# A minibinder against a CUB domain of CUB and sushi domain-containing protein 3

The starting design is a 70-residue, three-helix minibinder that sits against the loops of a CUB domain from human CUB and sushi domain-containing protein 3.

Target sequence: CGGTLKGLNGTIESPGFPYGYPNGANCTWVIIAEERNRIQIVFQSFALEEEYDYLSLYDGHPHPTNFRTRLTGFHLPPPVTSTKSVFSLRLTSDFAVSAHGFKVYYEEL

Starting design: SNALSPDEMRIMRDIQELLAMFRAAAAGDKESMRRVAEMERQAGMSASAMEAVLEGKLRRLERKMERANQ

Backbone model:
């Protein structure tokens, strides 16, 4: 699961969306835009097991220094815009139980 | 306050089923024992550690449901 994404726009869905993401997931998506451009993501659906499963957002490659925020629970997050031409998402889940997952639209600005 | 969401209701049911499986394994059910052993390998956690986490998840949801009913 995961991968590198290099289009003007697209969608990312958690594995198994909307029926549930896998246990022990560790998926990373890296969105790469043109050097001068930024990336906006807009959530279309979001449900992760609150306090146990997370979608981590990185402004840049998925290194700790680029960490921006960590999302969980059952409320739709607001749109996020990068400051760099790379933006990364990482889904982590524990050993049991899942929610529907997420679906996000991304666009190069 | 609202009751648990459909996702949360399904999650609670899934937790209860898993706990039943762990208890059946402790009681000697061979099928449950095999499934628990596989989970231990995949998660890198002991059965007792996994059971404790599942019990915590269930208690969290039960408290949330109780607050919604008040």
């Amino acid at each position: 699961c995961g991968g590198t994404l290099k289009g003007l726009n697209g969608t990312i869905e958690s594995p198994g969306f909307p029926y549930g993401y896998p246990n022990g997931a560790n998926c990373t998506w890296v969105i790469i835009a043109e050097e001068r451009n930024r990336i906006q993501i807009v959530f279309q659906s979001f449900a992760l097991e609150e306090e146990y499963d997370y979608l981590s957002l990185y402004d840049g490659h998925p290194h700790p220094t680029n960490f921006r925020t960590r999302l969980t629970g059952f409320h739709l997050p607001p749109p996020v815009t990068s400051t760099k031409s790379v933006f990364s998402l990482r889904l982590t889940s524990d050993f049991a139980v899942s929610a529907h997952g997420f679906k996000v639209y991304y666009e190069e600005l | 306050s609202n009751a648990l969401s459909p996702d949360e209701m399904r999650i609670m049911r899934d937790i209860q089923e898993l706990l039943a499986m762990f208890r059946a394994a402790a009681a000697g059910d061979k099928e449950s024992m095999r499934r628990v052993a596989e989970m231990e390998r995949q998660a890198g956690m002991s059965a007792s550690a996994m059971e404790a986490v599942l019990e915590g998840k269930l208690r969290r949801l039960e408290r949330k449901m109780e607050r919604a009913n008040q």

Binder residues M39, M45, M50, V53 and L54 gather around target F95. Helix 1 lies across target F74, V97 and H100, while helix 3 presents K57, R60 and K64 to the target's acidic E49, E50 and D94. All structures and binding effects described here, however plausible, are computed rather than measured.

Each round makes replacements in the template, the best design so far.

## Round 1: E8L/R60K

Binder E8 touches target F74 and lies near the like-charged target E50, with which binder R60 forms a salt bridge. The predicted verdict on E8L/R60K is a greatly impaired binder. No reliable binding geometry emerges, and the loss cannot be assigned to either replacement.

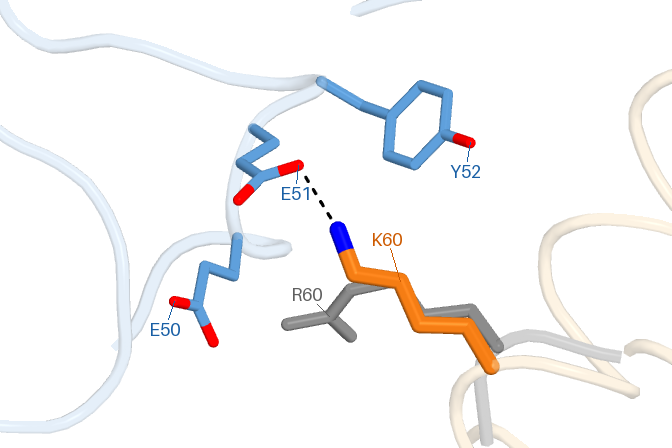
R60K, with the old side chain in gray, the new one in orange, and target E50, E51 and Y52 in blue. Dashes in these pictures mark polar contacts in a single prediction; the discussion ignores those that don't recur across predictions.

## Round 2: V53T

Binder V53, in helix 3, rests against target F95. Set against the template, V53T is predicted to be a stronger binder, and it is carried forward. Threonine keeps the F95 contact. It adds a hydroxyl to a valine-like shape, which may suit the edge of a hydrophobic cluster, but the contacts do not explain the gain.

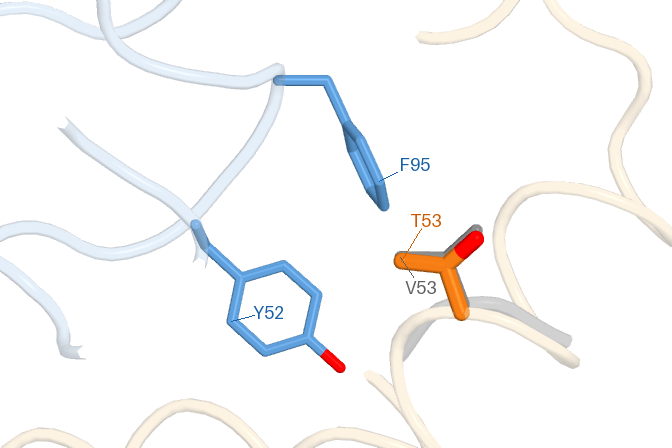
V53T beside target Y52 and F95.

## Round 3: R60L

Binder R60, in helix 3, lies against target E50 and pairs with its charge. In the R60L variant, the modelled hold on the target is weaker, so the template stays. Leucine only grazes target E50 and Y52, probably too little here to repay the lost salt bridge.

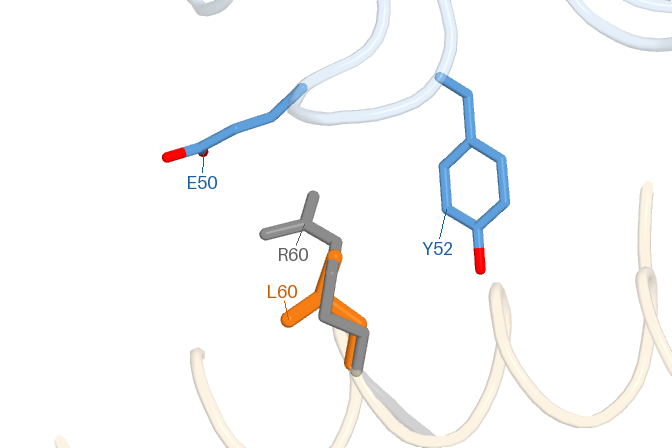
R60L beside target E50 and Y52.

## Round 4: D7E/R60L

Binder D7, in helix 1, touches target F74 and A99 and hydrogen bonds to H100; binder R60 pairs with target E50. With D7E/R60L, predicted affinity rises, and both replacements enter the template.

E7 keeps the aspartate's contacts, and also rests against target H100 and bonds to its backbone. L60 meets target E50 and E51. Binder T53 gains target Y52, while binder K57 trades contact with target V97 for a hydrogen bond to the A96 backbone. Since R60L alone is unfavorable, D7E appears to make the difference, probably through its longer reach.

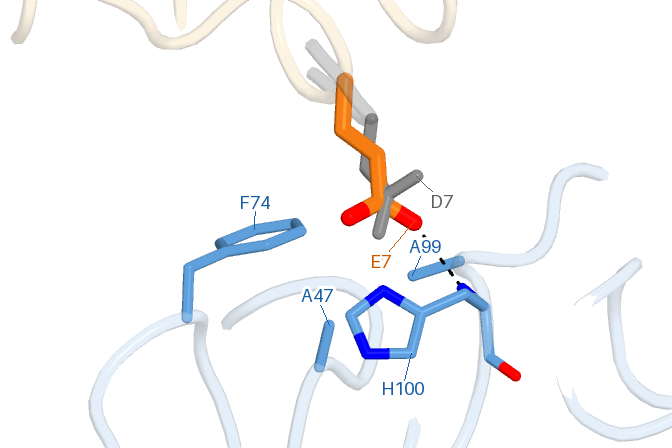
D7E among target A47, F74, A99 and H100.

## Round 5: E7S/M39Y

Binder E7 bonds to target H100, and binder M39, in helix 2, touches target F95. The binder with E7S/M39Y is predicted to underperform the template badly, and its placement is uncertain. Serine may be too short to reach H100, or tyrosine too bulky beside F95.

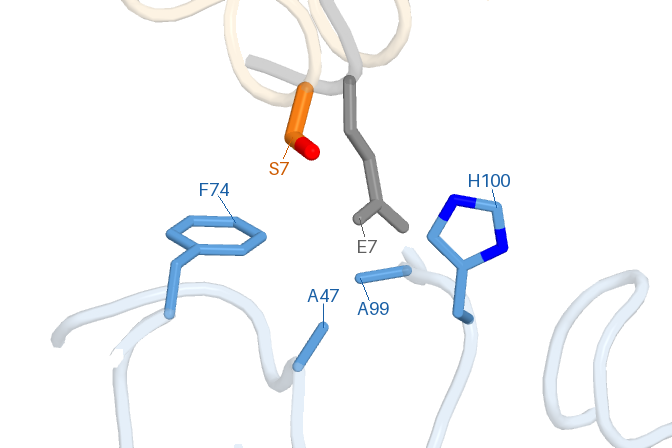
E7S among target A47, F74, A99 and H100.

## Round 6: M45Y

Binder M45 reaches target F95 from the loop between helices 2 and 3. The computed verdict on M45Y is a severely impaired binder. There is no dependable structure to inspect, but a rigid ring may not fit where flexible methionine does.

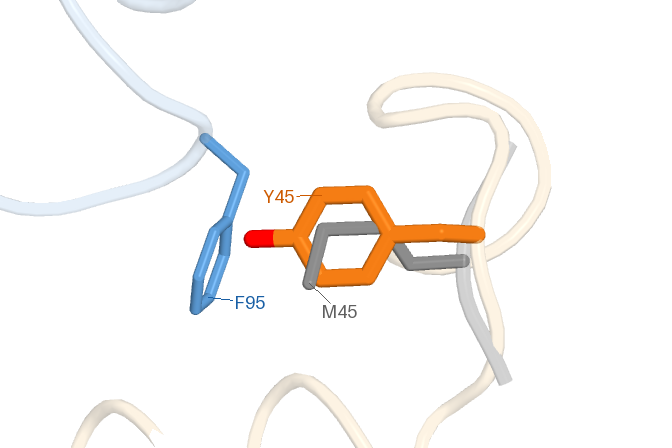
M45Y near target F95, overlaid on the earlier design's pose.

## Round 7: I15L/M50S

Binder I15, in helix 1, touches target V97, and binder M50, in helix 3, touches target F95. Compared with the template, I15L/M50S is a far weaker binder in the prediction. Its contacts are unresolved. Serine would remove nonpolar surface beside F95, although the altered branching at position 15 could also matter.

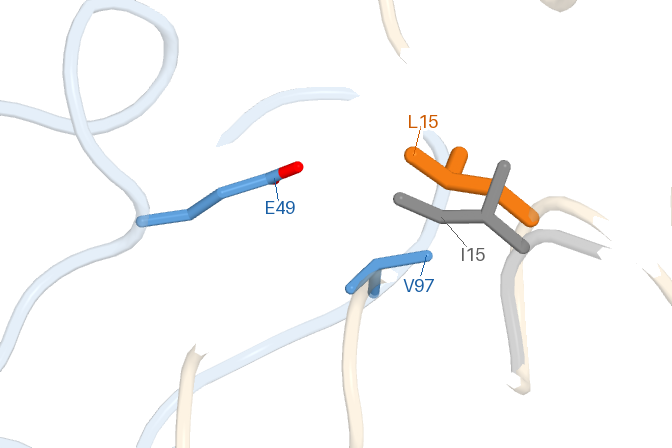
I15L near target E49 and V97, overlaid on the earlier design's pose.

## Round 8: E7Y/R10V/L18F

Along binder helix 1, E7 bonds to target H100, R10 bonds to the backbone of target S98, and L18 brushes target A96 and V97. In E7Y/R10V/L18F, the expected hold is much weaker, with no trustworthy arrangement of the complex. Lost hydrogen bonds and added aromatic bulk are both plausible causes.

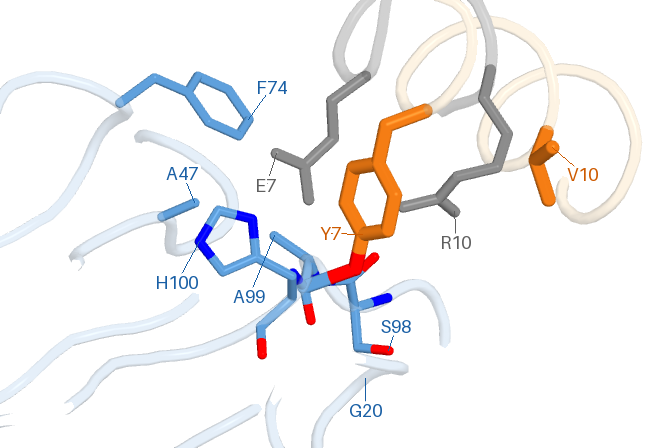
E7Y and R10V near target F74, S98, A99 and H100.

## Round 9: T53Y

Binder T53 touches target Y52 and F95. When T53Y goes into the binder, predicted affinity falls sharply. The variant cannot be placed with confidence; a third ring may simply crowd these two target aromatics.

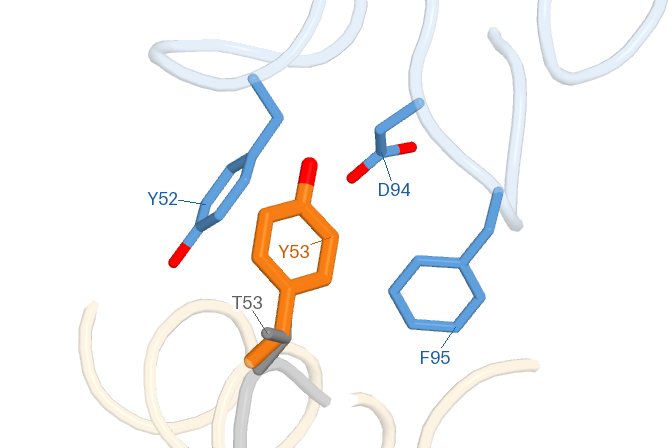
T53Y near target Y52, D94 and F95, overlaid on the earlier design's pose.

## Round 10: I11P

Binder I11 nestles against target F74, V97 and A99. The binder with I11P is predicted to fall far short of the template. Proline retains only V97, and binder E7 loses target A99. Proline offers less side chain and lacks the backbone NH that a helix needs, so it probably both thins the packing and distorts helix 1.

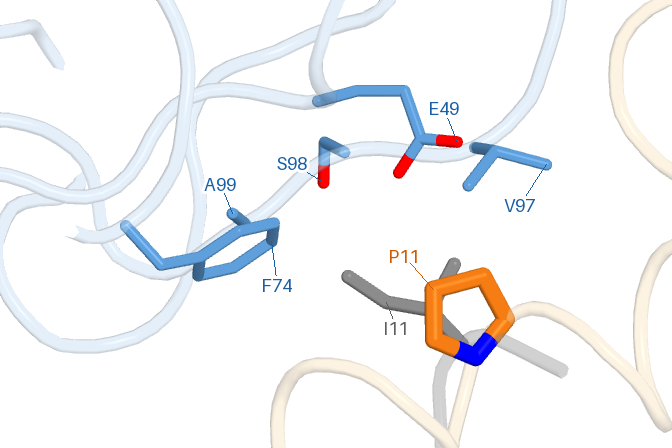
I11P near target F74, V97 and A99.

## Round 11: I15T/Q42K/M50Q

Binder I15 touches target V97 and binder M50 touches target F95, while Q42, in helix 2, has no lasting target contact. The predicted verdict on I15T/Q42K/M50Q is a much poorer binder. No clear pose results. Polar groups at two hydrophobic contacts are a likely cause, though the three effects cannot be separated.

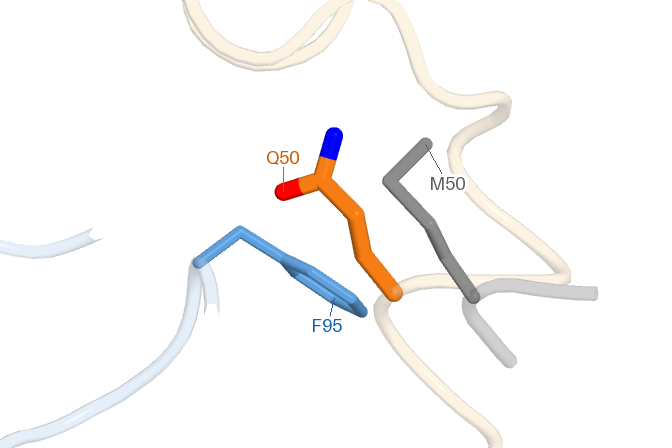
M50Q beside target F95.

## Round 12: I15R

Binder I15 makes a nonpolar contact with target V97. Against the template, I15R is modelled as a far weaker binder, and its position on the target is uncertain. Despite the acidic target E49 nearby, a long, charged side chain seems ill suited to this spot.

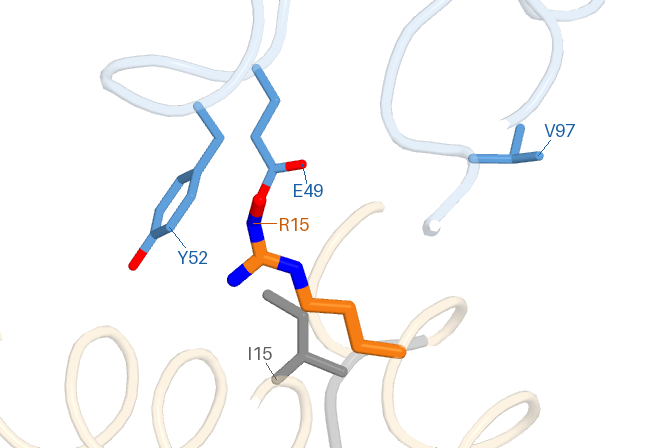
I15R near target E49, Y52 and V97.

## Round 13: M45L

Binder M45 borders target F95. In M45L, the predicted hold is about the same, and the template keeps methionine. Leucine preserves the F95 contact. Taken with M45Y, this suggests room for a medium aliphatic side chain but not a large aromatic one.

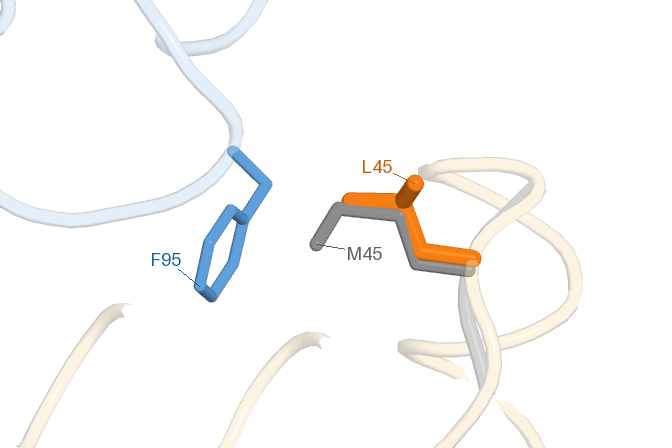
M45L beside target F95.

## Round 14: M39V/L54Q/K57E

Binder M39 and L54 touch target F95. Binder K57 forms salt bridges with target E49 and D94 and hydrogen bonds with Y52 and A96. With M39V/L54Q/K57E, computed affinity drops steeply, and no reliable complex emerges. Glutamate would probably repel the two acids, and the other replacements may loosen the packing around F95.

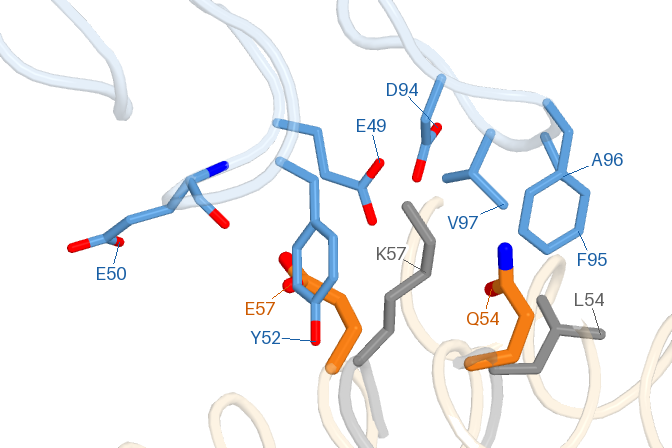
K57E and L54Q near target E49, Y52, D94 and F95, overlaid on the earlier design's pose.

## Round 15: N2P/D14E/A49S

Binder N2 lies in the N-terminal loop, D14 in helix 1 and A49 in helix 3, and none touches the target consistently. The binder with N2P/D14E/A49S is predicted to outbind the template, and all three replacements are carried forward.

E14 now rests against target V97, while P2 and S49 still make no regular contact. Glutamate's extra methylene may supply useful packing, but indirect effects of the other two cannot be excluded.

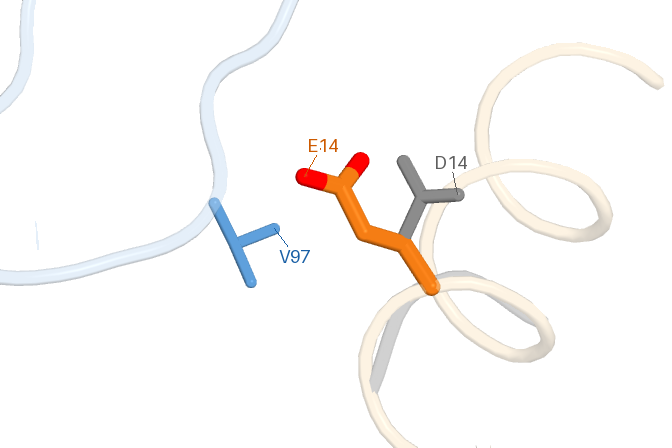
D14E beside target V97.

## Round 16: M50L/T53K/L60R

In binder helix 3, M50 touches target F95, T53 touches target Y52 and F95, and L60 touches target E51. The predicted verdict on M50L/T53K/L60R is a greatly impaired binder.

L50 and K53 keep their predecessors' partners, and R60 adds a salt bridge and a backbone hydrogen bond to target E50. However, binder M45 loses target F95, and binder K57 gains F95 while losing its bond to target A96. Disturbed packing around F95 may outweigh the restored charge pair.

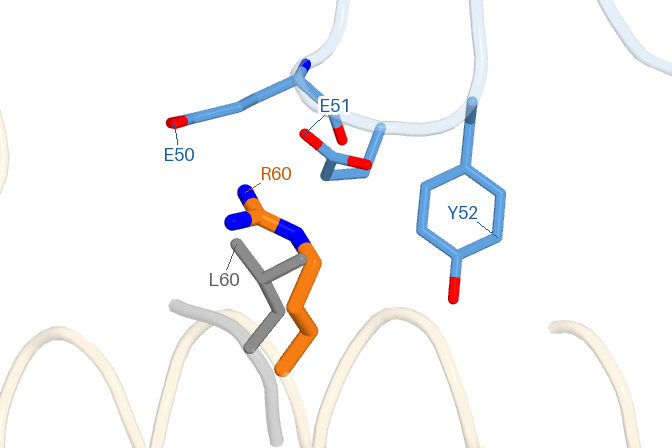
L60R near target E50, E51 and Y52.

## Round 17: I11Q/I15L/T53K

Binder I11 touches target F74, V97 and A99, binder I15 skims target E49 and V97, and binder T53 meets target Y52 and F95. Relative to the template, I11Q/I15L/T53K is expected to bind far more weakly. Its contacts cannot be read reliably. A polar amide in the hydrophobic site at position 11 is one plausible cause, but no replacement is isolated.

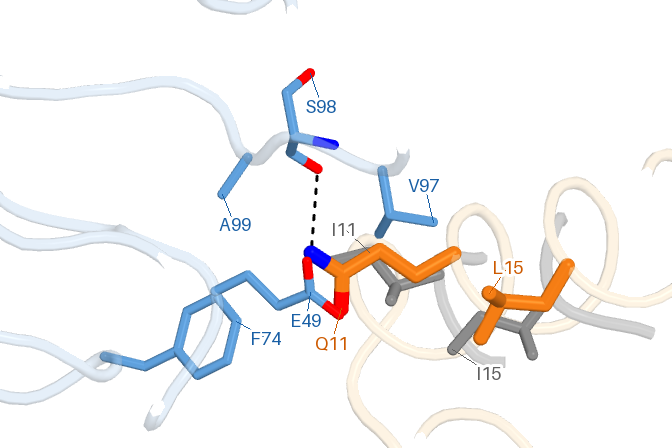
I11Q and I15L near target E49, F74, V97 and A99.

## The final design: N2P/D7E/D14E/A49S/V53T/R60L

The best design is the template from round 15: SPALSPEEMRIMREIQELLAMFRAAAAGDKESMRRVAEMERQAGMSASSMEATLEGKLRLLERKMERANQ

It is predicted to bind far better than the starting design, and its interface is modelled with confidence.

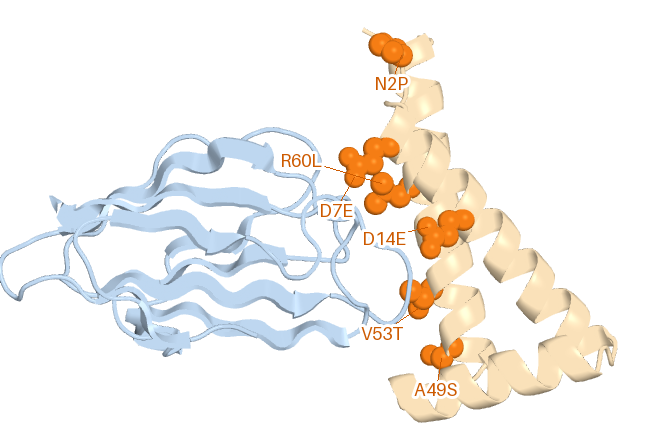
The final complex, with the target in pale blue, the binder in pale orange, and side chains that differ from the start as orange spheres.

## What this target wants from a binder

The predictions favor a nonpolar cradle for target F95, built from binder M39, M45, M50 and L54, with a small threonine at 53. Leucine serves about equally at 45. On helix 1, they favor isoleucine at 11 against target F74, V97 and A99, isoleucine at 15 near V97, and glutamate at 7 to reach target H100. The best design also bonds R10 to the target S98 backbone and rests E14 on target V97, though neither is tested alone.

Binder K57 and K64 complement the target's acidic E49, D94 and E50, but positive charge is not favored everywhere. Position 60 appears to depend on context: leucine alone is unfavorable, yet it is part of the best design alongside E7.

The predictions argue most directly against tyrosine at binder position 45 or 53, proline at 11 and arginine at 15. Less directly, the combined replacements warn against polar residues at 11, 50 or 54, serine or tyrosine at 7, and a reversed charge at 57.